# An antibody Fv against the helices of histone H1

One glutamate stands out on the helical surface of this target, a histone H1 from Bacteroidota: in the starting complex, positively charged side chains from the antibody's heavy chain converge on it. Every structure here is predicted, and every change in binding is a computational model's judgment of that structure, not a measurement.

Target sequence: MEEKFAQLKSIVTILETDMEKFVHKGNKSAGIRLRKNLQEMRELAADLRKEILATRNNTKMKVKV

Starting Fv: VH: QVQLVQSGAEVKKPGASVKVSCKASGYISDEDRIHWVRQAPGQGLEWMGRIWYGVNLIKYAPRLQDRVTMTRDTSTSTVYMELSSLRSEDTAVYYCARRDGSDDLYWGQGTTVTVSS VL: DVVMTQSPLSLPVTLGQPASISCKSSQSLVDEDGDTYLNWFQQRPGQSPRRLIYWVSNRDSGVPDRFSGSGSGTDFTLKISRVEAEDVGVYYCMQDLPRYATFGQGTRLEIK

In silico complex, binder last:
Amino acid sequence: MEEKFAQLKSIVTILETDMEKFVHKGNKSAGIRLRKNLQEMRELAADLRKEILATRNNTKMKVKV
Amino acid sequence: QVQLVQSGAEVKKPGASVKVSCKASGYISDEDRIHWVRQAPGQGLEWMGRIWYGVNLIKYAPRLQDRVTMTRDTSTSTVYMELSSLRSEDTAVYYCARRDGSDDLYWGQGTTVTVSS
Amino acid sequence: DVVMTQSPLSLPVTLGQPASISCKSSQSLVDEDGDTYLNWFQQRPGQSPRRLIYWVSNRDSGVPDRFSGSGSGTDFTLKISRVEAEDVGVYYCMQDLPRYATFGQGTRLEIK
């Protein structure tokens, strides 16, 4: 869970260069790379949502010792 | 040209594990993906998985996900593929391939792994 | 798993003649944004694989224009307009949808 959240943060940082190239320099190839990498972020975010749900359900069922 | 250098050939018995390394001649950028692809003798290509180097985000082929582990060592610019519970069917040449930030693709020289009793 | 099926598996051709290789996927390779994740690779005898085509129809750098890709959804084709001796090898289609990639079983192209 924490690892996936850190990975999302890392991807945003890596994307900063292509964001600058796309927005401020009109680099079309940077736009293509941004969309590819954002798609990987979407999948990672979906996986994290599933993990949060699973952890919430297990916590409800956890028996204190 | 960026060169990928893989570790040497290995001979293993069934049930053992093998760990193959892949090192870039320069360094691996944070946006780079390192793929692992194997080819059994006389057979086609099989994609094993991929690590996004800077993120340490890993995806495995569903058929291998229970037996394959991919890791990186950022201090040596090296990635590793470890395959456990080896079978004779795992006899193959194992390739690493680097996809850089410009979407260019570079291949390692291949590592022969032989699994025999 | 997304299964990639190639035909033919063996393709003898005469020099200078066209060649065509079919690749079919067990599910759509189109994502929700309309991008299609289909690639073609060439492996010459004794060499590492080389990517020829990405996103159905885009030639990689240094790939001759006699190679072209087409198709949509689940049905894709690689064409060589005039086969040359250097084109001998095995050709693979590959899907790389975001979760994982898979190769087709390969098509061996030979000069008859």

The prefixes H: and L: mark the binder's heavy and light chains, and residues without a prefix belong to the target. Numbering is sequential along each chain and follows no antibody scheme.

That glutamate is Glu40, which forms salt bridges with H:Arg33, H:Arg50 and H:Lys59. Nearby, heavy-chain loops cover the hydrophobic Ile11, Ile14 and Leu44, while the light chain offers opposite charges to Arg35, Arg42 and Asp47. Each variant is built from, and compared with, the best design so far, called the incumbent.

## Variant 1: H:V55H

H:V55H is predicted to bind much more weakly than the starting design. In CDR-H2, H:Val55 rests against Gln7, Ser10 and Ile11. Histidine is larger and more polar, so it may fit this partly hydrophobic spot poorly, although the model finds no reliable pose to confirm that. The valine stays.

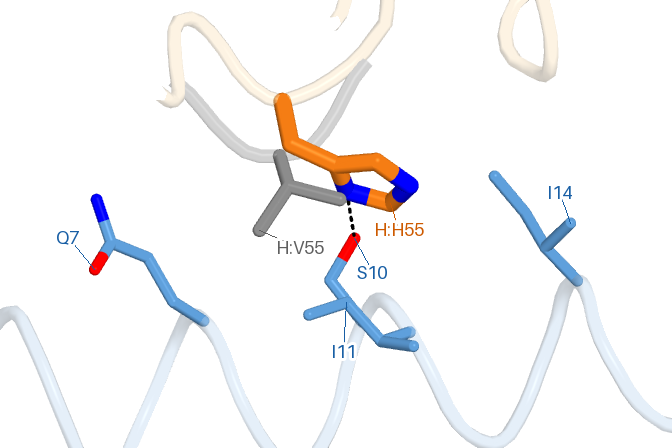
H:V55H beside Gln7, Ser10, Ile11 and Ile14, with the old side chain in gray, the new one in orange and target residues in blue. In every panel, a dashed line is a polar contact in that particular model; only those that persist from model to model count as bonds in the text.

## Variant 2: H:R33S, H:R50N, L:D33Q, L:D35P

Together, H:R33S, H:R50N, L:D33Q and L:D35P weaken predicted binding sharply and are dropped. Both arginines pair with Glu40 in the incumbent, while L:Asp33 pairs with Arg42 and L:Asp35 with Arg35. All the replacements are neutral, so lost charge complementarity is a likely cause, but the new complex is too uncertain to inspect.

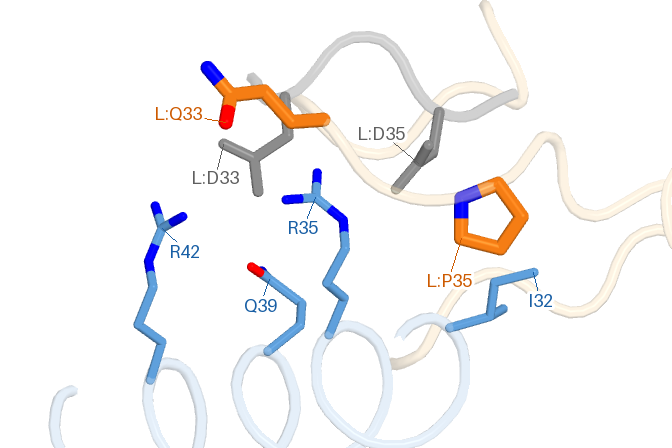
L:D33Q and L:D35P with Ile32, Arg35, Gln39 and Arg42.

## Variant 3: H:R33N, L:D35N, L:P98L, L:R99Q

The variant carrying H:R33N, L:D35N, L:P98L and L:R99Q is predicted to bind more weakly. The mutated positions give up salt bridges to Glu40, Arg35 and Asp47, along with packing on Gln39. L:Gln99 settles against Lys36 and Glu40 instead, and L:Asp33 loses its bridge to Arg42. The new packing apparently cannot replace the ion pairs, and the incumbent stands.

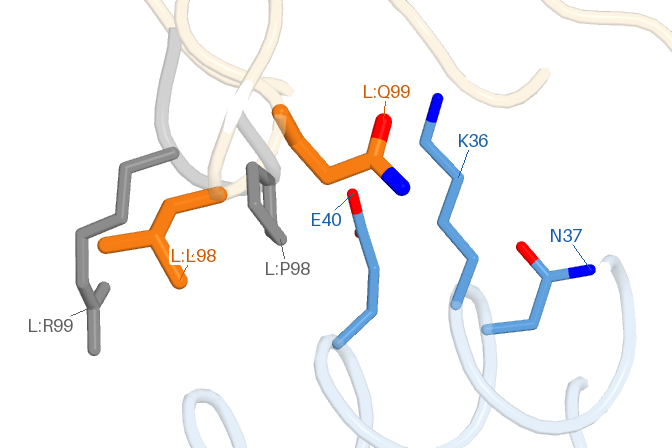
L:R99Q and L:P98L near Lys36, Asn37 and Glu40, with the old binder laid onto the new pose.

## Variant 4: H:N56S, H:K59G, L:D35A, L:R99T

Predicted binding is far weaker with H:N56S, H:K59G, L:D35A and L:R99T, so none is kept. H:Asn56 makes a backbone hydrogen bond with Gln7, and the other original residues pair with Glu40, Arg35 and Asp47, respectively. No dependable pose emerges, plausibly because charges are stripped from both chains at once.

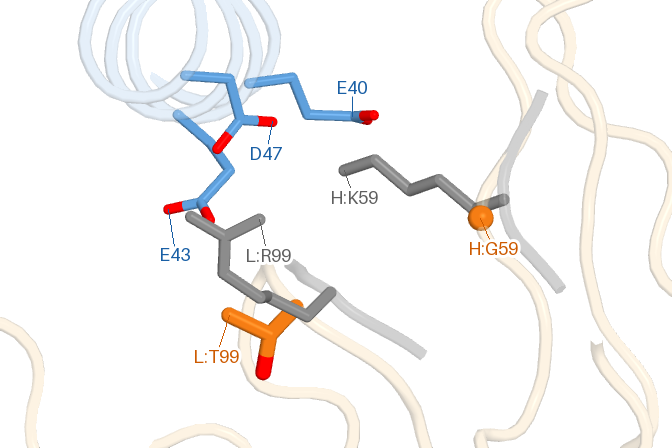
L:R99T and H:K59G with Glu40, Glu43 and Asp47.

## Variant 5: H:S102D

H:S102D leaves predicted binding about the same. This CDR-H3 serine has no stable target contact, and the aspartate only grazes Lys21 and Arg33. Its charge suits those neighbors, but proximity without a salt bridge seems to add little. The serine is retained.

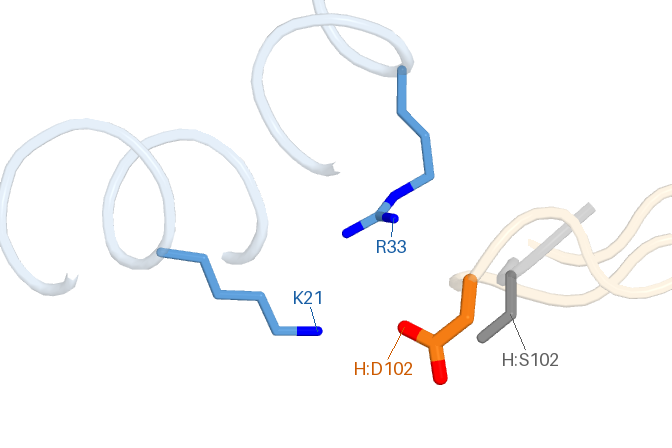
H:S102D near Lys21 and Arg33.

## Variant 6: H:E31Y, H:K59N, L:E32A, L:P98S

With H:E31Y, H:K59N, L:E32A and L:P98S, the Fv is predicted to bind more weakly. H:Tyr31 looks productive, packing against Ile14, Asp18 and Arg33 and hydrogen bonding to Asp18 and the Ile14 backbone. However, H:Asn59 loses the bridge to Glu40, both L:Ala32 and L:Asp33 are left without bridges to Arg42, and H:Trp52 leaves Ile14. These losses may outweigh anything the tyrosine adds, and the set is discarded.

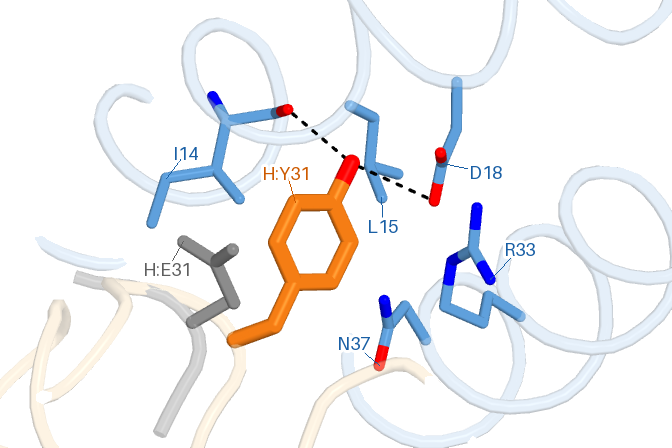
H:E31Y among Ile14, Leu15, Asp18, Arg33 and Asn37.

## Variant 7: H:R99L

The model sees essentially no change in binding from H:R99L. Neither arginine nor leucine holds a target contact at this CDR-H3 position, which probably explains why so large a chemical change matters so little. The starting design remains the incumbent.

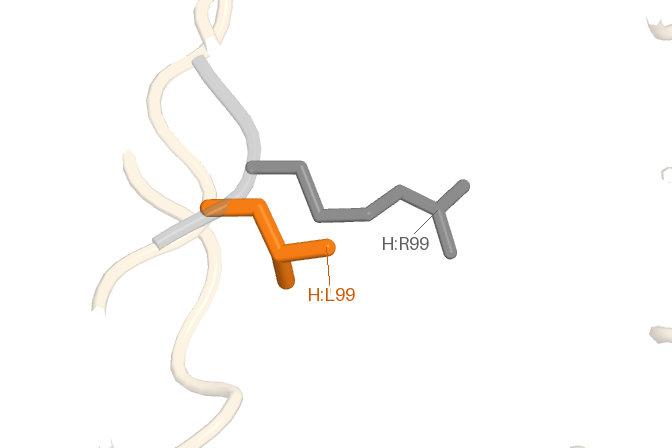
H:R99L, with no target residue close enough to draw.

## Variant 8: H:W52E, L:D33K, L:Y37Q, L:P98K

Combining H:W52E, L:D33K, L:Y37Q and L:P98K gives much weaker predicted binding, and the variant is set aside. H:Trp52 spreads its ring across Ile11, Ile14, Asn37 and Glu40. Glutamate would remove that broad surface and bring negative charge toward Glu40, while L:Lys33 would face the positive Arg42. Without a trustworthy pose, both repulsions remain inferences.

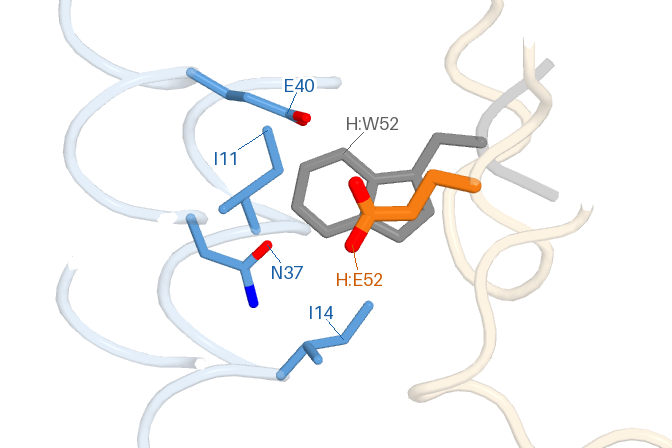
H:W52E with Ile11, Ile14, Asn37 and Glu40.

## Variant 9: H:R33I, H:N56L, L:W55N, L:P98D

H:R33I, H:N56L, L:W55N and L:P98D yield an Fv predicted to bind far more weakly. Isoleucine cannot reproduce the polar bonds of H:Arg33 to Asn37 and Glu40, and asparagine offers much less surface than L:Trp55 lays against Ile32 and Lys36. Either loss could matter, but the model cannot place this binder with confidence. Nothing carries forward.

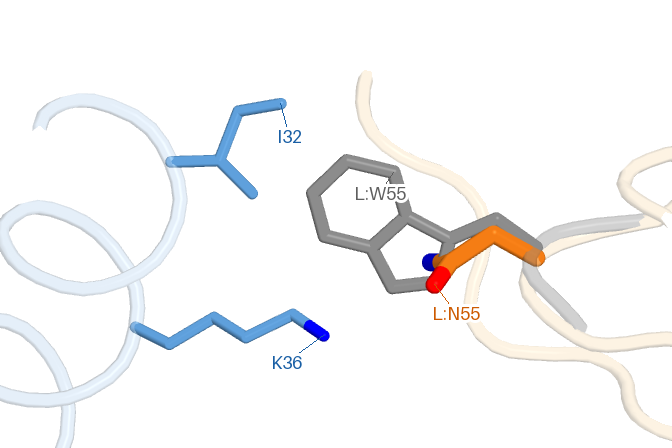
L:W55N beside Ile32 and Lys36, with the variant laid onto the earlier design's pose.

## Variant 10: H:G54Y, H:V55L, H:N56D, L:D33Q

Modelled binding weakens with H:G54Y, H:V55L, H:N56D and L:D33Q. Despite its size, H:Tyr54 only brushes Ile14. H:Leu55 keeps Ile11 and gains a backbone hydrogen bond with Gln7, but no longer packs against Gln7 or Ser10, and H:Asp56 hardly reaches Gln7. L:Gln33 trades the Arg42 salt bridge for a backbone hydrogen bond with Arg35. Extra bulk in CDR-H2 seems to buy no extra packing, and the incumbent holds.

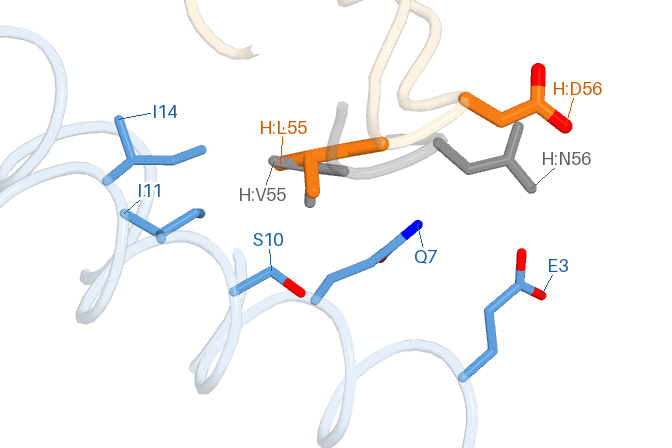
H:V55L and H:N56D with Glu3, Gln7, Ser10, Ile11 and Ile14.

## Variant 11: H:E31N

H:E31N is predicted to bind more tightly and becomes the incumbent. Both the old and new side chains lie against Ile14, so the contacts at this CDR-H1 position do not explain the gain. Removing a negative charge near Asp18 may help, at least in this version of the interface.

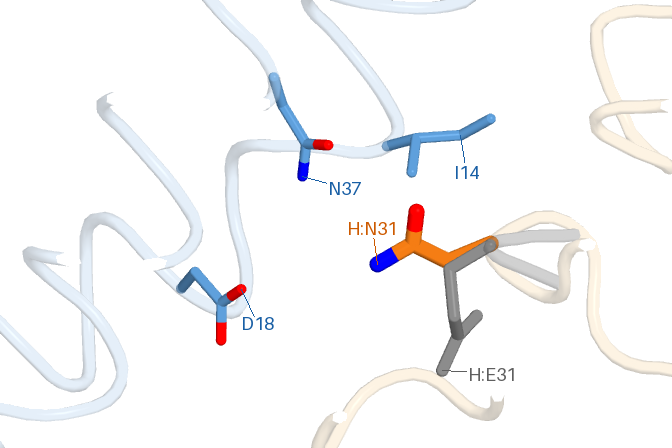
H:E31N beside Ile14, Asp18 and Asn37.

## Variant 12: H:N31E, H:D103G, L:D96N, L:P98G

Against the new incumbent, H:N31E, H:D103G, L:D96N and L:P98G weaken predicted binding. The restored H:Glu31 sits close to the like-charged Asp18, and L:Asn96 lacks the salt bridge that L:Asp96 makes with Lys36. L:Gly98 gives up the proline's packing on Gln39 and Glu43. Poorer electrostatics is a reasonable reading, though no single cause is isolated. The H:Asn31 design stays.

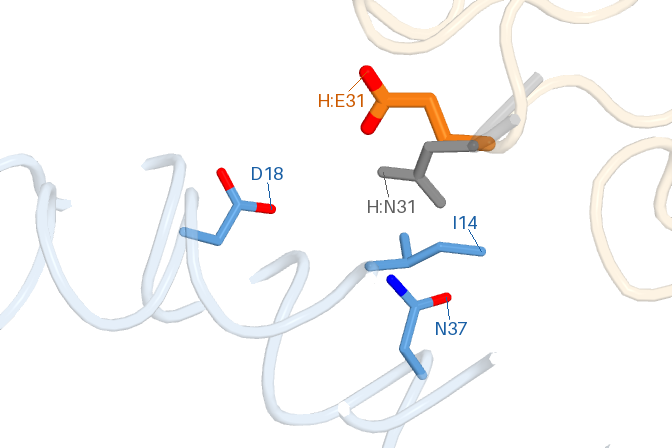
H:N31E with Ile14, Asp18 and Asn37.

## Variant 13: H:I28L, H:G101Y, L:P98G, L:Y100H

Tighter binding is predicted for H:I28L, H:G101Y, L:P98G and L:Y100H, and all four carry forward. Where H:Gly101 offers only a backbone hydrogen bond to Arg33, H:Tyr101 hydrogen bonds to Asp18, Lys21 and Arg33 and packs against Asp18 and Arg33. A ring tipped with a hydroxyl suits such a patch of mixed charges.

H:Leu28 and L:His100 make no lasting contact, L:Gly98 just skims Glu43, and L:Asp33 switches from Arg42 to Arg35. The tyrosine is a plausible contributor, but it is not tested alone.

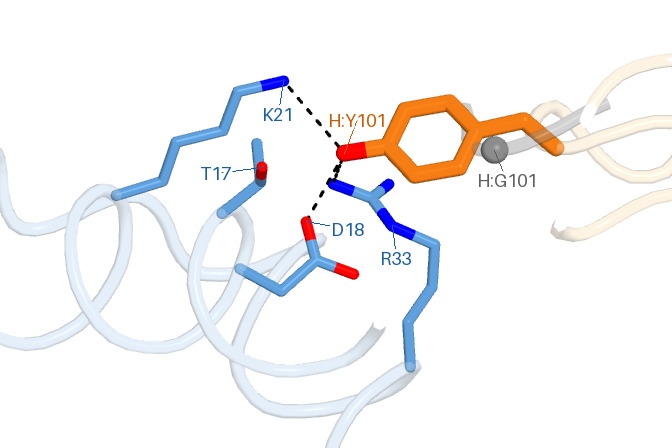
H:G101Y among Thr17, Asp18, Lys21 and Arg33.

## Variant 14: H:L57I, H:Y101G, L:G98P, L:R99K

H:L57I, H:Y101G, L:G98P and L:R99K cause a large drop in predicted binding and are not adopted. Glycine reduces the tyrosine's network to a backbone hydrogen bond with Arg33. The conservative-looking mutations also cost contacts: H:Ile57 loses Leu44, and L:Lys99 loses the Asp47 salt bridge despite keeping its charge. Shape and reach may therefore matter as well as chemical class.

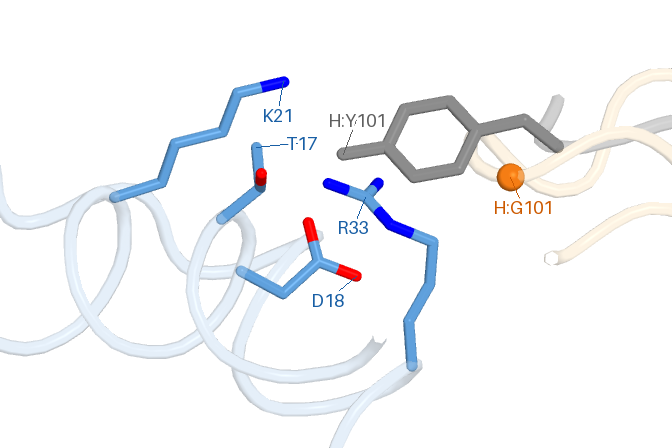
H:Y101G with Thr17, Asp18, Lys21 and Arg33.

## Variant 15: H:W52L, H:L57S, H:K59Y, L:R99Q

An Fv with H:W52L, H:L57S, H:K59Y and L:R99Q is expected to bind much more weakly. The first two mutations shrink side chains covering Ile11 and Leu44, and the others remove charges paired with Glu40, Glu43 and Asp47. Packing and electrostatics probably both suffer, although the resulting geometry is uncertain. The incumbent is unchanged.

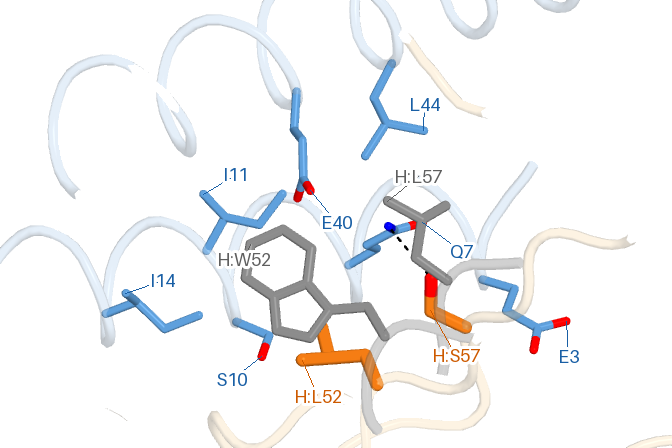
H:L57S and H:W52L near Gln7, Ile11, Ile14, Glu40 and Leu44.

## Variant 16: H:V55L, H:K59R, L:E32T, L:R99I

Predicted binding falls steeply with H:V55L, H:K59R, L:E32T and L:R99I, which are all dropped. H:Arg59 preserves a positive charge, but threonine and isoleucine cannot replace the salt bridges to Arg42 and Asp47. Leucine might also crowd the spot beside Gln7 and Ile11. The model offers no convincing pose to separate these possibilities.

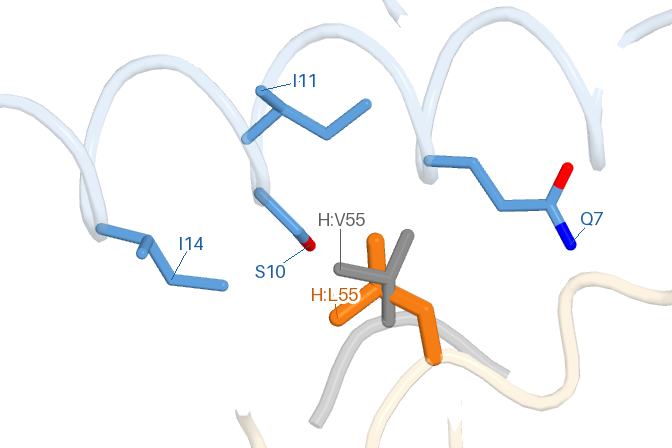
H:V55L beside Gln7, Ser10, Ile11 and Ile14.

## Variant 17: H:N31Q, H:V55A, L:Y37S, L:A101S

The variant with H:N31Q, H:V55A, L:Y37S and L:A101S is predicted to bind more tightly and takes over as incumbent. H:Asn31 only grazes Ile14 and Asn37 in the preceding incumbent, whereas glutamine, one methylene longer, packs against Ile14 and hydrogen bonds to Asp18 and Asn37. H:Ala55 keeps Ile11 while releasing Gln7. Neither new serine holds a target contact, but L:Asp35 gains a salt bridge with Lys36. The improvement could draw on any of these changes.

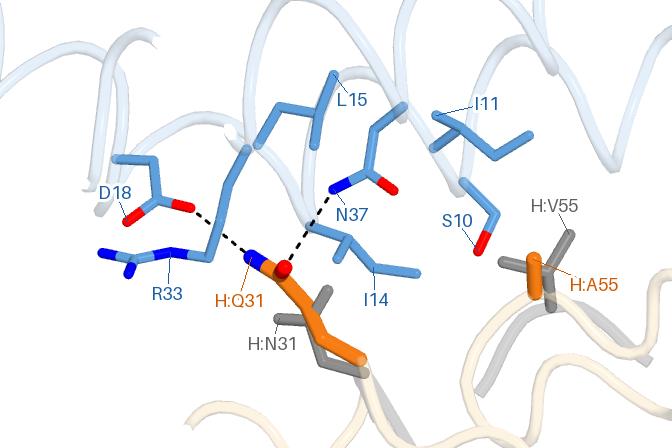
H:V55A and H:N31Q near Ser10, Ile11, Ile14, Asp18 and Asn37.

## Variant 18: H:Q31E

H:Q31E is predicted to bind about as tightly as the incumbent, so the glutamine stays. Glutamate loses the hydrogen bonds to Asp18 and Asn37 and scarcely meets Ile14, which leaves the outcome unexplained by the contacts. This cautions against crediting H:Gln31 for the previous gain, and suggests that any penalty for an acid here depends on its surroundings.

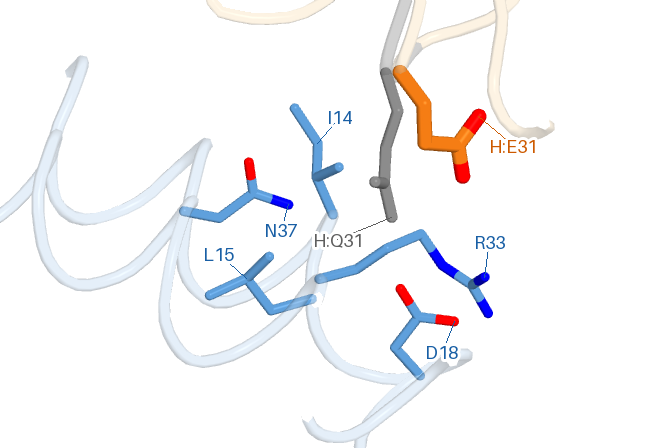
H:Q31E with Ile14, Leu15, Asp18, Arg33 and Asn37.

## The final design

Variant 17 is the best overall, with a confidently modelled interface and much tighter predicted binding than the start. It differs from the start by H:I28L, H:E31Q, H:V55A, H:G101Y, L:Y37S, L:P98G, L:Y100H and L:A101S.

Final Fv: VH: QVQLVQSGAEVKKPGASVKVSCKASGYLSDQDRIHWVRQAPGQGLEWMGRIWYGANLIKYAPRLQDRVTMTRDTSTSTVYMELSSLRSEDTAVYYCARRDYSDDLYWGQGTTVTVSS VL: DVVMTQSPLSLPVTLGQPASISCKSSQSLVDEDGDTSLNWFQQRPGQSPRRLIYWVSNRDSGVPDRFSGSGSGTDFTLKISRVEAEDVGVYYCMQDLGRHSTFGQGTRLEIK

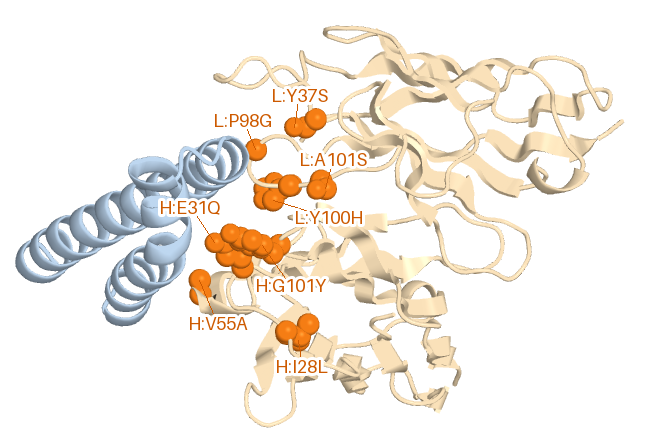
The whole final complex, with the target in pale blue, the binder in pale orange and side chains that differ from the start as orange spheres.

## What this target wants from a binder

The predictions favor matching the target's charges patch by patch. Its acidic stretch takes positive side chains: H:Arg33, H:Arg50 and H:Lys59 around Glu40, and L:Arg99 along Glu43 to Asp47. The basic Arg35, Lys36 and Arg42 take the acids of CDR-L1, namely L:Asp31, L:Glu32, L:Asp33 and L:Asp35.

For packing, the favored designs keep H:Trp52 across Ile11, Asn37 and Glu40, H:Leu57 on Leu44, L:Trp55 on Lys36, and a small nonpolar residue at H:55 against Ile11. The best also place tyrosine at H:101 among Asp18, Lys21 and Arg33. A neutral amide suits H:31, although its advantage over glutamate depends on the rest of the design.

The predictions argue against enlarging H:55, replacing H:Trp52, or stripping away the partners of Glu40 and Asp47. Most of this evidence comes from grouped mutations, so it supports the overall pattern more firmly than the need for any one side chain.